Scientist: The target is human prolactin-inducible protein, and the binder is a nanobody. What is the site like?

Colleague: It is mostly a surface of beta strands, mixing hydrophobic and polar side chains, with a few loop residues alongside. The structures and binding outcomes here are model predictions, so experiments could show something different.

Scientist: The target sequence is: QDNTRKIIIKNFDIPKSVRPNDEVTAVLAVQTELKECMVVKTYLISSIPLQGAFNYKYTACLCDDNPKTFYWDFYTNRTVQIAAVVDVIRELGICPDDAAVIPIKNNRFYTIEILKVE

The starting nanobody is: DVQLVESGGGLVQPGGSLRLSCVASGFTFSSYPMGWVRQAPGKGLEWVSYIFWGGDAFYADSVEGRFAISRDNAKNTLYLQMNRLKPEDTAVYYCAKEYDGGTFGDIGFFEIAGQGTQVTVSS

Computed backbone of the complex, before any changes:
């Protein structure tokens, strides 16, 4: 199990720079190497407050045969650091037959990118 | 260079409280997630808590509900309020700066640069 990656953030794509108030789409791609499913919650955290759809939190069933991609559309006037976070959680009704593992530890993963406003 | 100076540790009875402080210099404090890690005698490092730029905070299961992390970006200072202390909380506590770039794993990896502060919980 030491070589089995429970959560892999394949990519977290945001534009390197935008003009003030350009619409930005952030894209988070997540997969697992476990042969079991997990319920994941994905969301963004920013270094300055952002409003609207940026704050939406997804819940999804992540299985080794079904990688997931999540999207956020937002605007900003200011350069901001953004963390994409993936939490493995206990929640019924998300995975088929509630067939999901609930790891005891190491249930939060993240990566950080900078969006520059020029 | 990154400098982190921890203080506020001491000897306390079970059920007691302590407040740790960490003064940071050598980097732009407000631009980084910060955290606390601890090392019990003869054990490896264990993450305790971390806090993102604007105050979003996360805790290890063993301390959630008892510890509160906070930061004062104007003073370049990180805090850890520890309540209802237990003997298993005995450790050297280190302030840590998040590494530059992406991080994978439960909470990512943090850079330790200070000497730490000893917390001893004993009757």
């Amino acid at each position: 199990q030491d070589n089995t990656r429970k959560i892999i953030i394949k990519n977290f794509d945001i534009p390197k720079s935008v003009r003030p108030n350009d619409e930005v789409t952030a894209v988070l791609a997540v997969q697992t190497e476990l042969k079991e499913c997990m319920v994941v919650k994905t969301y963004l955290i920013s270094s300055i407050p952002l409003q609207g759809a940026f704050n939406y939190k997804y819940t999804a069933c992540l299985c080794d045969d079904n990688p997931k991609t999540f999207y956020w559309d937002f605007y900003t006037n200011r350069t901001v650091q953004i963390a994409a976070v993936v939490d493995v959680i206990r929640e019924l009704g998300i995975c088929p037959d509630d067939a999901a593992v609930i790891p005891i530890k190491n249930n939060r993963f993240y990566t950080i990118e900078i969006l520059k406003v020029e | 260079d990154v400098q982190l100076v921890e203080s506020g540790g001491g000897l306390v009875q079970p059920g007691g409280s302590l407040r740790l402080s960490c003064v940071a210099s050598g980097f732009t404090f407000s631009s980084y997630p910060m955290g606390w890690v601890r090392q019990a005698p003869g054990k490896g490092l264990e993450w305790v808590s971390y806090i993102f730029w604007g105050g979003d905070a996360f805790y290890a299961d063993s301390v959630e509900g008892r510890f509160a992390i906070s930061r004062d970006n104007a003073k370049n200072t990180l805090y850890l309020q520890m309540n209802r202390l237990k003997p298993e909380d005995t450790a050297v506590y280190y302030c840590a700066k998040e590494y530059d770039g992406g991080t994978f794993g439960d909470i990512g990896f943090f850079e330790i640069a200070g000497q730490g502060t000893q917390v001893t919980v004993s009757s």

Numbering runs sequentially along each chain, with no antibody scheme. Each trial is compared with the parent sequence, meaning the best design so far. What does the binder substitution Phe109Asn do?

Colleague: Predicted affinity rises, and Asn109 is carried forward. Neither side chain has a steady target contact here, although binder Phe104 now rests against target Tyr110. Trading an unused hydrophobic ring for a small amide may help the binder's long CDR3 loop settle, but the contacts give no direct explanation.

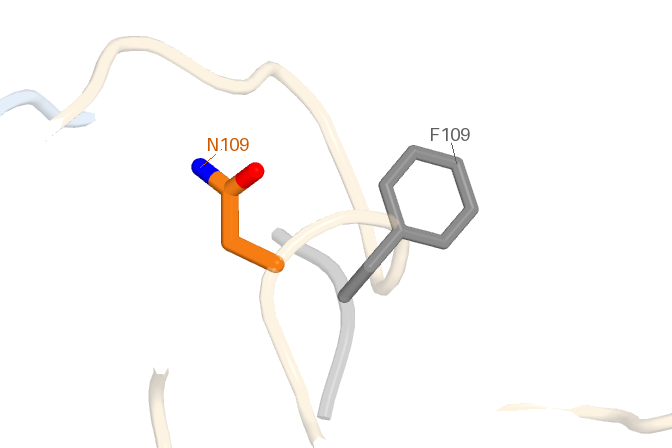
Phe109Asn is shown with the old side chain gray and the new one orange; target residues, blue in the close-ups, are too distant to appear here. Only one of the repeated predictions is pictured each time, with dashes for its possible hydrogen bonds; the discussion ignores those that don't recur across predictions.

Scientist: How about Ser31Asp/Thr103Gly/Phe104Tyr?

Colleague: The calculation favors it, and it becomes the parent sequence. Where Thr103 only grazes target Tyr110, Gly103 forms a backbone-to-backbone hydrogen bond with it. Binder Gly101 and Gly105 pair likewise with target Ile112 and Arg108, suggesting that the loop lies along the target strand. The ring at binder position 104 moves from target Tyr110 to target Phe109, while Asp31 keeps serine's backbone bond to target Gln81. This trial cannot divide the credit.

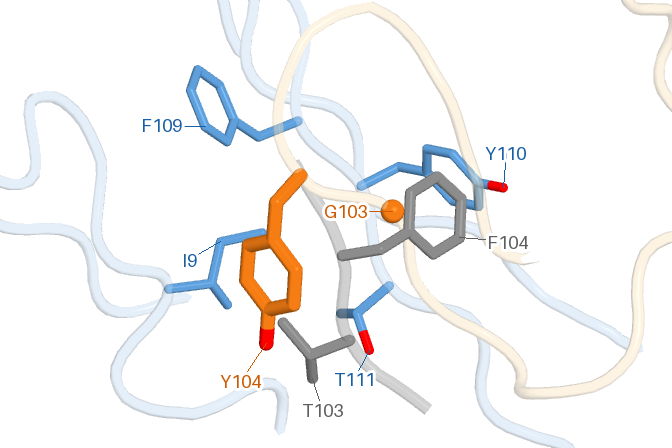
Phe104Tyr and Thr103Gly are shown with target Ile9, Phe109, Tyr110 and Thr111.

Scientist: What happens with Trp53Met?

Colleague: Predicted affinity falls sharply, so Trp53 stays. Its broad indole covers target Ile45, Ser46, Ser47, Gln81, Ile82, Ala83 and Ile112. Methionine reaches only Ser47, Gln81 and Ile112 of that patch. A slim, flexible chain apparently cannot replace the ring's surface, even though it is hydrophobic.

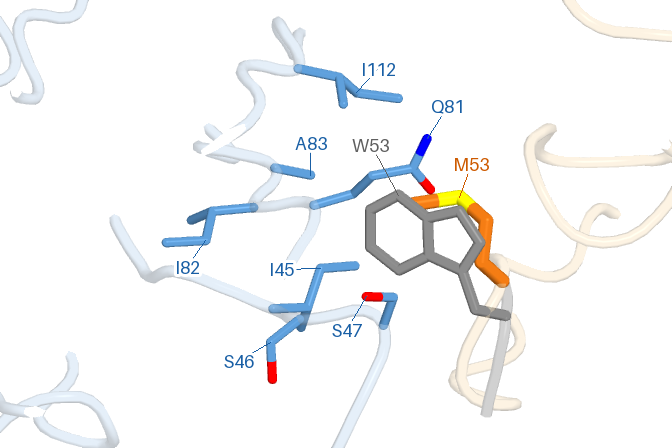
Trp53Met is shown among target Ile45, Ser46, Ser47, Gln81, Ile82, Ala83 and Ile112.

Scientist: And Asp100Asn/Gly105Met, in CDR3?

Colleague: By the model, this is more likely to bind, and both are kept. Met105 preserves glycine's backbone pairing with target Arg108 and adds side-chain packing against target Arg108 and Tyr110. Binder Glu98 also gains a hydrogen bond to that tyrosine. Position 100 has no steady contact either way, so the added packing is a plausible cause, though removing a charge could matter too.

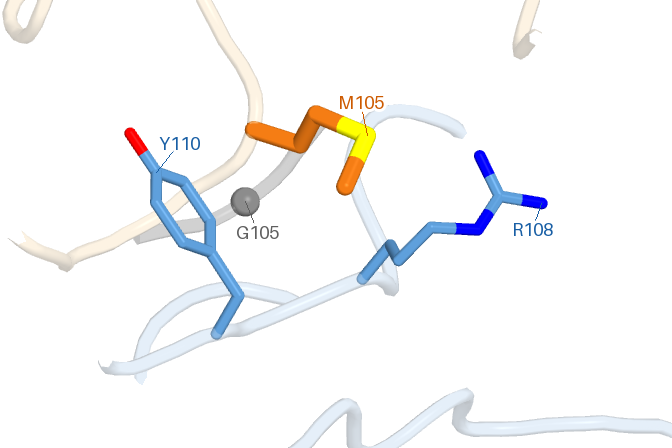
Gly105Met is shown beside target Arg108 and Tyr110, with the old binder laid onto the new pose.

Scientist: What comes of Phe52Tyr/Gly102Tyr/Gly103Ile?

Colleague: It is strongly disfavored by the calculation and is dropped. In the parent sequence, Phe52 lies against target Ile45, Ala83 and Tyr110, Gly102 skims the target strand, and Gly103 pairs with it. The variant cannot be placed reliably, so its contacts are unknown. Crowding the strand or burying a hydroxyl could each be responsible.

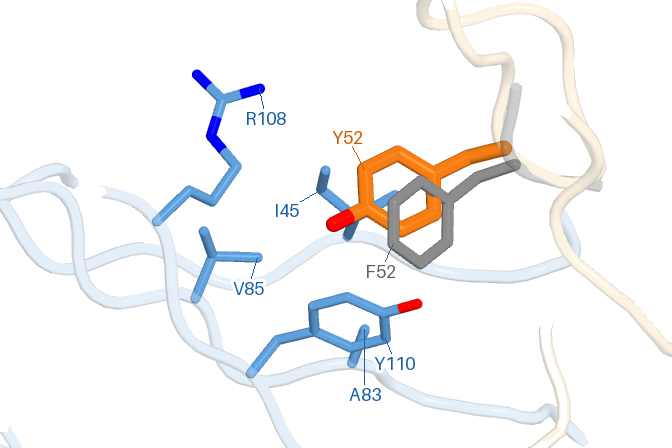
Phe52Tyr is shown with target Ile45, Ala83, Val85, Arg108 and Tyr110.

Scientist: What about Thr28Asp/Pro33Ile, in CDR1?

Colleague: Predicted affinity is about unchanged, and the parent sequence stands. Neither residue at binder position 28 steadily touches the target. Ile33 contacts target Tyr110 where proline contacts target Ile112, which may amount to an even trade.

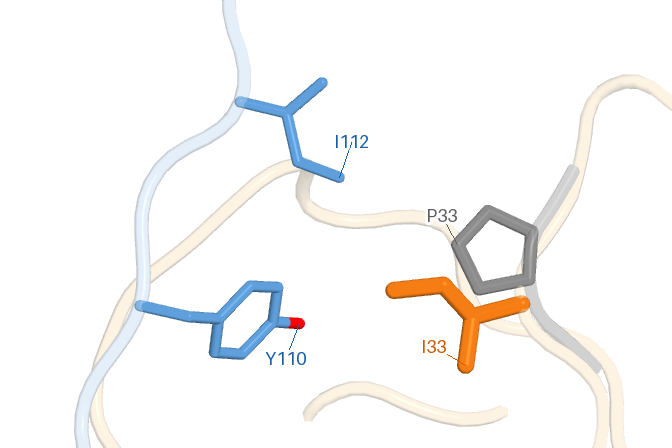
Pro33Ile is shown with target Tyr110 and Ile112.

Scientist: And the combination Pro33Ile/Gly108Asp?

Colleague: That raises predicted affinity and becomes the parent sequence. This time the branched Ile33 keeps proline's contact with target Ile112 and reaches target Tyr110 as well. Binder Tyr104 gains hydrogen bonds to the backbone of target Lys6 and Ile7, while binder Asp106 loses a salt bridge to target Arg5. Asp108, like the glycine it replaces, has no steady contact, so any contribution is probably indirect, perhaps through loop shape.

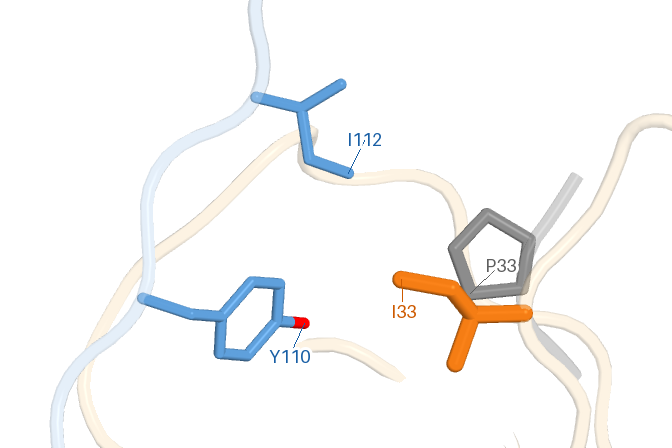
Pro33Ile appears beside target Tyr110 and Ile112.

Scientist: How does Tyr59Trp/Asn109Ile fare?

Colleague: The model finds it less likely to bind, so neither is kept. In the parent sequence, binder Asn109 now hydrogen-bonds to target Tyr110, whereas isoleucine can only lean on it. Trp59 gains a backbone bond to target Asn106, where Tyr59 merely brushes target Arg108, but binder Phe58 loses contact with target Tyr43. The missing polar bond may be part of the cost.

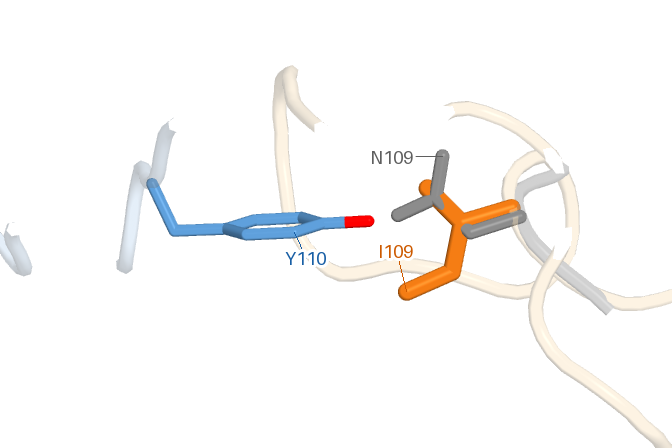
Asn109Ile is shown next to target Tyr110.

Scientist: What does Gly101Tyr/Tyr104Gln do?

Colleague: It lowers predicted affinity and is set aside. Tyr101 loses glycine's backbone pairing with target Ile112 and hardly reaches target Tyr110. Gln104 still touches target Asn106 and Phe109, and bonds to the former's backbone, but gives up tyrosine's bonds to target Lys6 and Ile7. Either loss could loosen the loop.

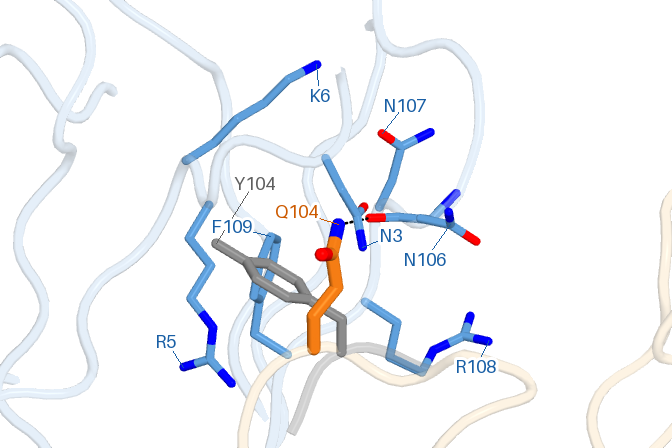
Tyr104Gln is shown with target residues including Arg5, Lys6, Asn106 and Phe109.

Scientist: And Asp31Ser/Asp106Ser/Ile107Ala?

Colleague: The calculation has no clear preference, so the parent sequence remains. Ser31 keeps the backbone bond to target Gln81, and binder positions 106 and 107 lack steady contacts before and after. Binder Tyr104 lets go of target Lys6 and Ile7, but new hydrogen bonds may compensate, from binder Tyr50 to target Tyr110 and from binder Tyr59 and Asp61 to target Asn106.

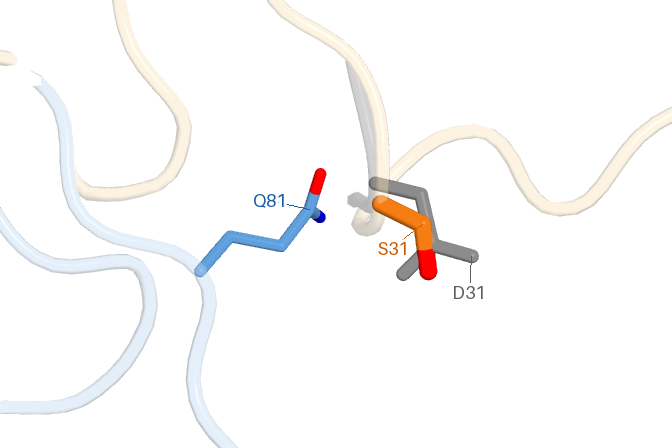
Asp31Ser is shown with target Gln81.

Scientist: What about Asp31Ser alone?

Colleague: Predicted affinity falls, and Asp31 is retained. The backbone bond to target Gln81 survives, so the local contact does not explain it, although farther off binder Phe58 loses target Tyr43. This isolates a preference for aspartate over serine and suggests that the accompanying substitutions offset the cost in the previous trial.

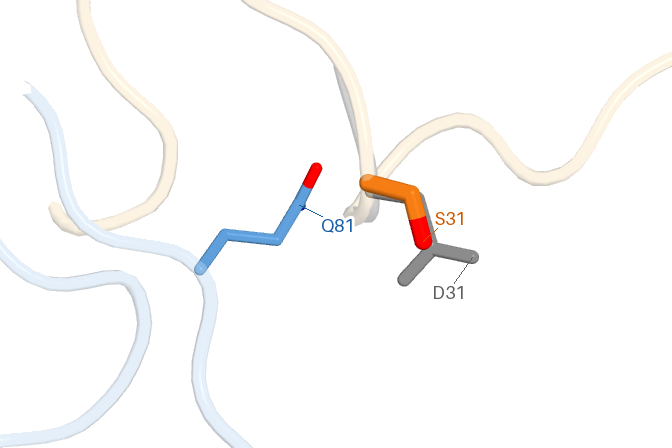
The single substitution Asp31Ser appears beside target Gln81.

Scientist: What is the effect of Phe52Met, in CDR2?

Colleague: The design is far less likely to bind, by the model, so Phe52 stays. The ring spans target Ile45, Ala83 and Tyr110, while methionine reaches only Ile45. Binder Trp53 and Phe58 also lose target Ile82 and Tyr43, respectively. The rigid ring probably both fills this hydrophobic patch and supports its aromatic neighbors.

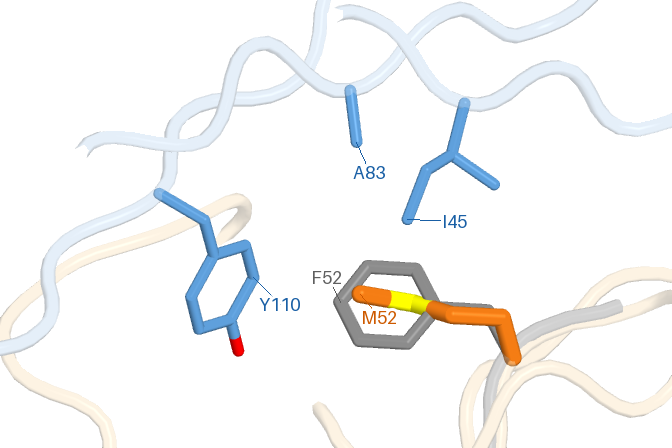
Phe52Met is shown against target Ile45, Ala83 and Tyr110.

Scientist: How about Asp31Met/Phe58His/Gly103Thr?

Colleague: Predicted affinity drops steeply, and none is adopted. Met31 keeps the backbone bond to target Gln81, but the more polar His58 touches only target Arg108, losing phenylalanine's contacts with target Tyr43 and Ile45. Thr103 loses the backbone pairing with target Tyr110, binder Gly101 loses its own with target Ile112, and the pose shifts. Both packing and strand pairing seem to suffer, so no single substitution takes the blame.

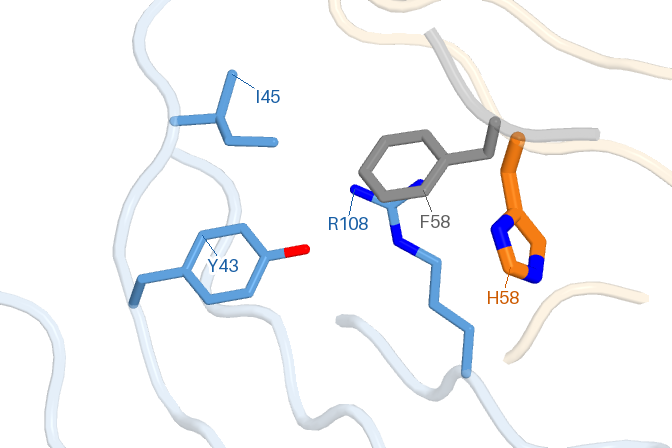
Phe58His is shown with target Tyr43, Ile45 and Arg108.

Scientist: And Trp53Tyr/Phe58Ser?

Colleague: The calculation disfavors the pair, leaving the parent sequence in place. Tyr53 covers part of tryptophan's patch but misses target Ile82, Ala83 and Ile112. Ser58 offers a hydrogen bond to target Arg108 in place of the ring's packing. Both side chains are smaller, and the lost hydrophobic coverage plausibly outweighs the new bond.

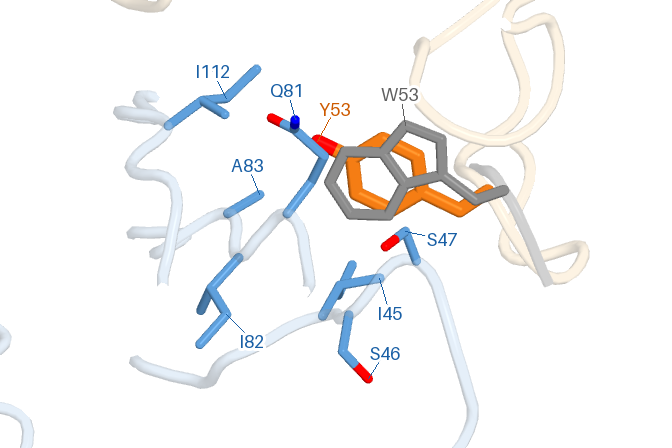
Trp53Tyr is shown among target Ile45, Ser46, Ser47, Gln81, Ile82, Ala83 and Ile112.

Scientist: What happens with Phe52Val/Tyr104Ser?

Colleague: There is a large fall in predicted affinity, and both are discarded. Of the rings' former partners, Val52 retains only target Ile45, and Ser104 only target Phe109. Valine loses the same contacts as methionine at position 52, which fits a need for phenylalanine there, though the short serine may add to the damage.

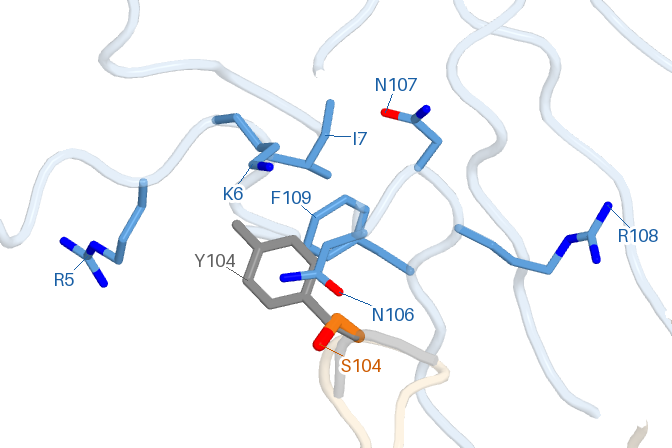
Tyr104Ser is shown with target residues including Lys6, Ile7, Asn106 and Phe109.

Scientist: What does Gly103Val do by itself?

Colleague: It makes binding much less likely, by the model, so Gly103 remains. The backbone bond with target Tyr110 persists, yet binder Trp53 loses target Ile82 and Ala83, and binder Phe58 loses target Tyr43. Glycine has no side chain and allows unusual backbone angles. A branched residue here may keep the bond only by disturbing how the rest of the binder sits.

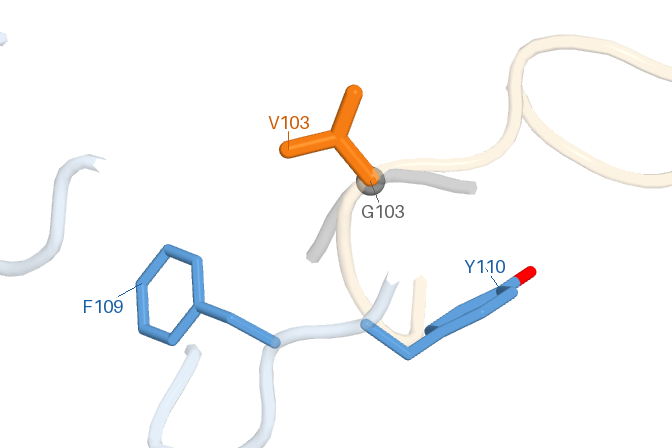
Gly103Val is shown beside target Phe109 and Tyr110.

Scientist: And Asp31Ile/Ile107Leu?

Colleague: Predicted affinity declines, and neither is carried forward. Ile31 keeps the backbone bond to target Gln81, and binder position 107 still has no steady partner. Elsewhere, binder Tyr104 loses its bonds to target Lys6 and Ile7. The result fits a preference for Asp31, but an indirect effect of Leu107 is also possible.

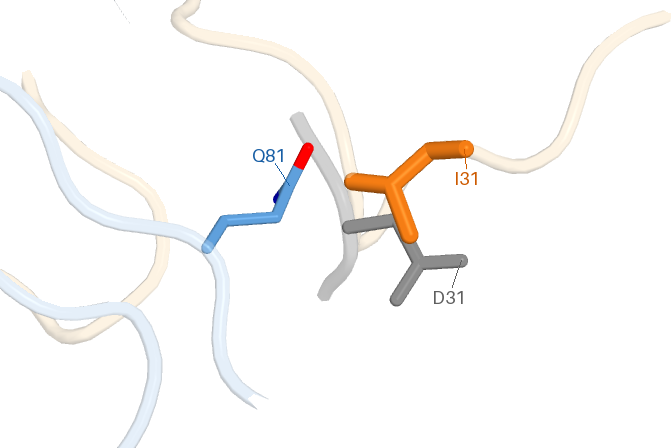
Asp31Ile is shown with target Gln81.

Scientist: How does Tyr50Lys/Asp56Ile/Tyr104Glu fare?

Colleague: The calculation heavily disfavors it, and the parent sequence is unchanged. Before the substitutions, Tyr50 touches target Tyr110, Asp56 touches target Ile45, and Tyr104 bridges target Ile7, Asn106 and Phe109. No dependable pose emerges afterward. Replacing two packing rings with charged chains could be costly, but there are no new contacts to confirm that.

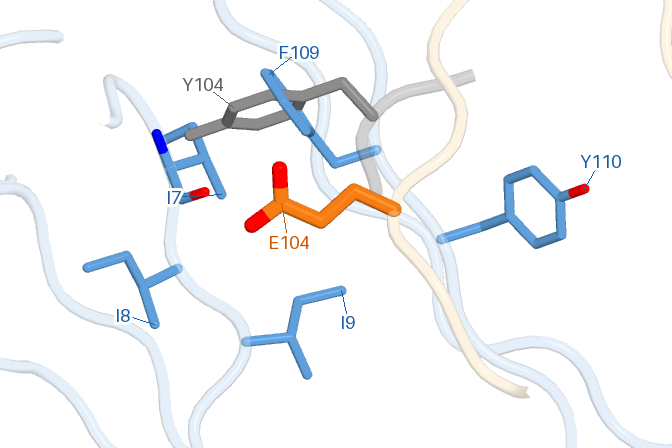
Tyr104Glu is shown with target Ile7, Ile8, Ile9, Phe109 and Tyr110, with the old binder laid onto the new pose.

Scientist: Which design is best overall?

Colleague: It is the one carrying Ser31Asp/Pro33Ile/Asp100Asn/Thr103Gly/Phe104Tyr/Gly105Met/Gly108Asp/Phe109Asn. By the model, it is far more likely to bind than the starting nanobody, and its interface is predicted with confidence.

Its sequence is: DVQLVESGGGLVQPGGSLRLSCVASGFTFSDYIMGWVRQAPGKGLEWVSYIFWGGDAFYADSVEGRFAISRDNAKNTLYLQMNRLKPEDTAVYYCAKEYNGGGYMDIDNFEIAGQGTQVTVSS

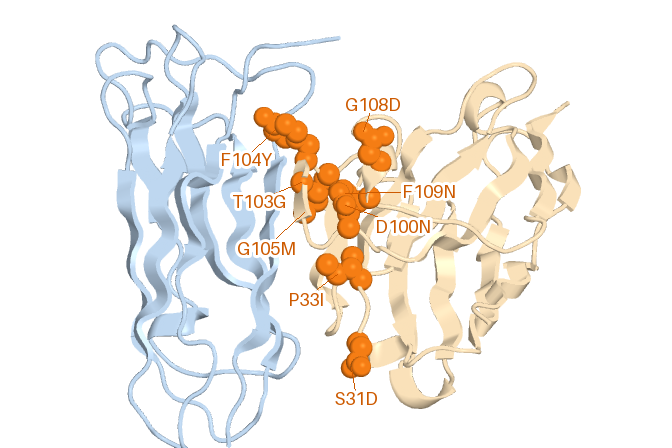
The whole final complex is shown with the target pale blue, the binder pale orange and the side chains that differ from the start as orange spheres.

Scientist: So what does this target want from a binder?

Colleague: The predictions favor an aromatic cluster over the hydrophobic surface around target Ile45, Ala83 and Ile112. Binder Phe52 and Trp53 have the clearest support, since methionine at either position is very costly. Phe58 extends the cluster to target Tyr43, though it is only replaced in combinations.

They also favor a CDR3 backbone paired with the target strand, through binder Gly101, Gly103 and Met105 against target Ile112, Tyr110 and Arg108. Target Tyr110 is surrounded by packing from binder Ile33, Tyr50 and Met105 and by hydrogen bonds from binder Glu98 and Asn109. Binder Tyr104 supplies both a ring for packing and hydrogen bonds to the backbone of target Lys6 and Ile7. Aspartate is preferred at binder position 31, for reasons its contact leaves unclear.

The predictions argue against shrinking the interface rings or swapping them for polar or charged side chains, and against adding bulk at the strand-pairing glycines, above all binder Gly103.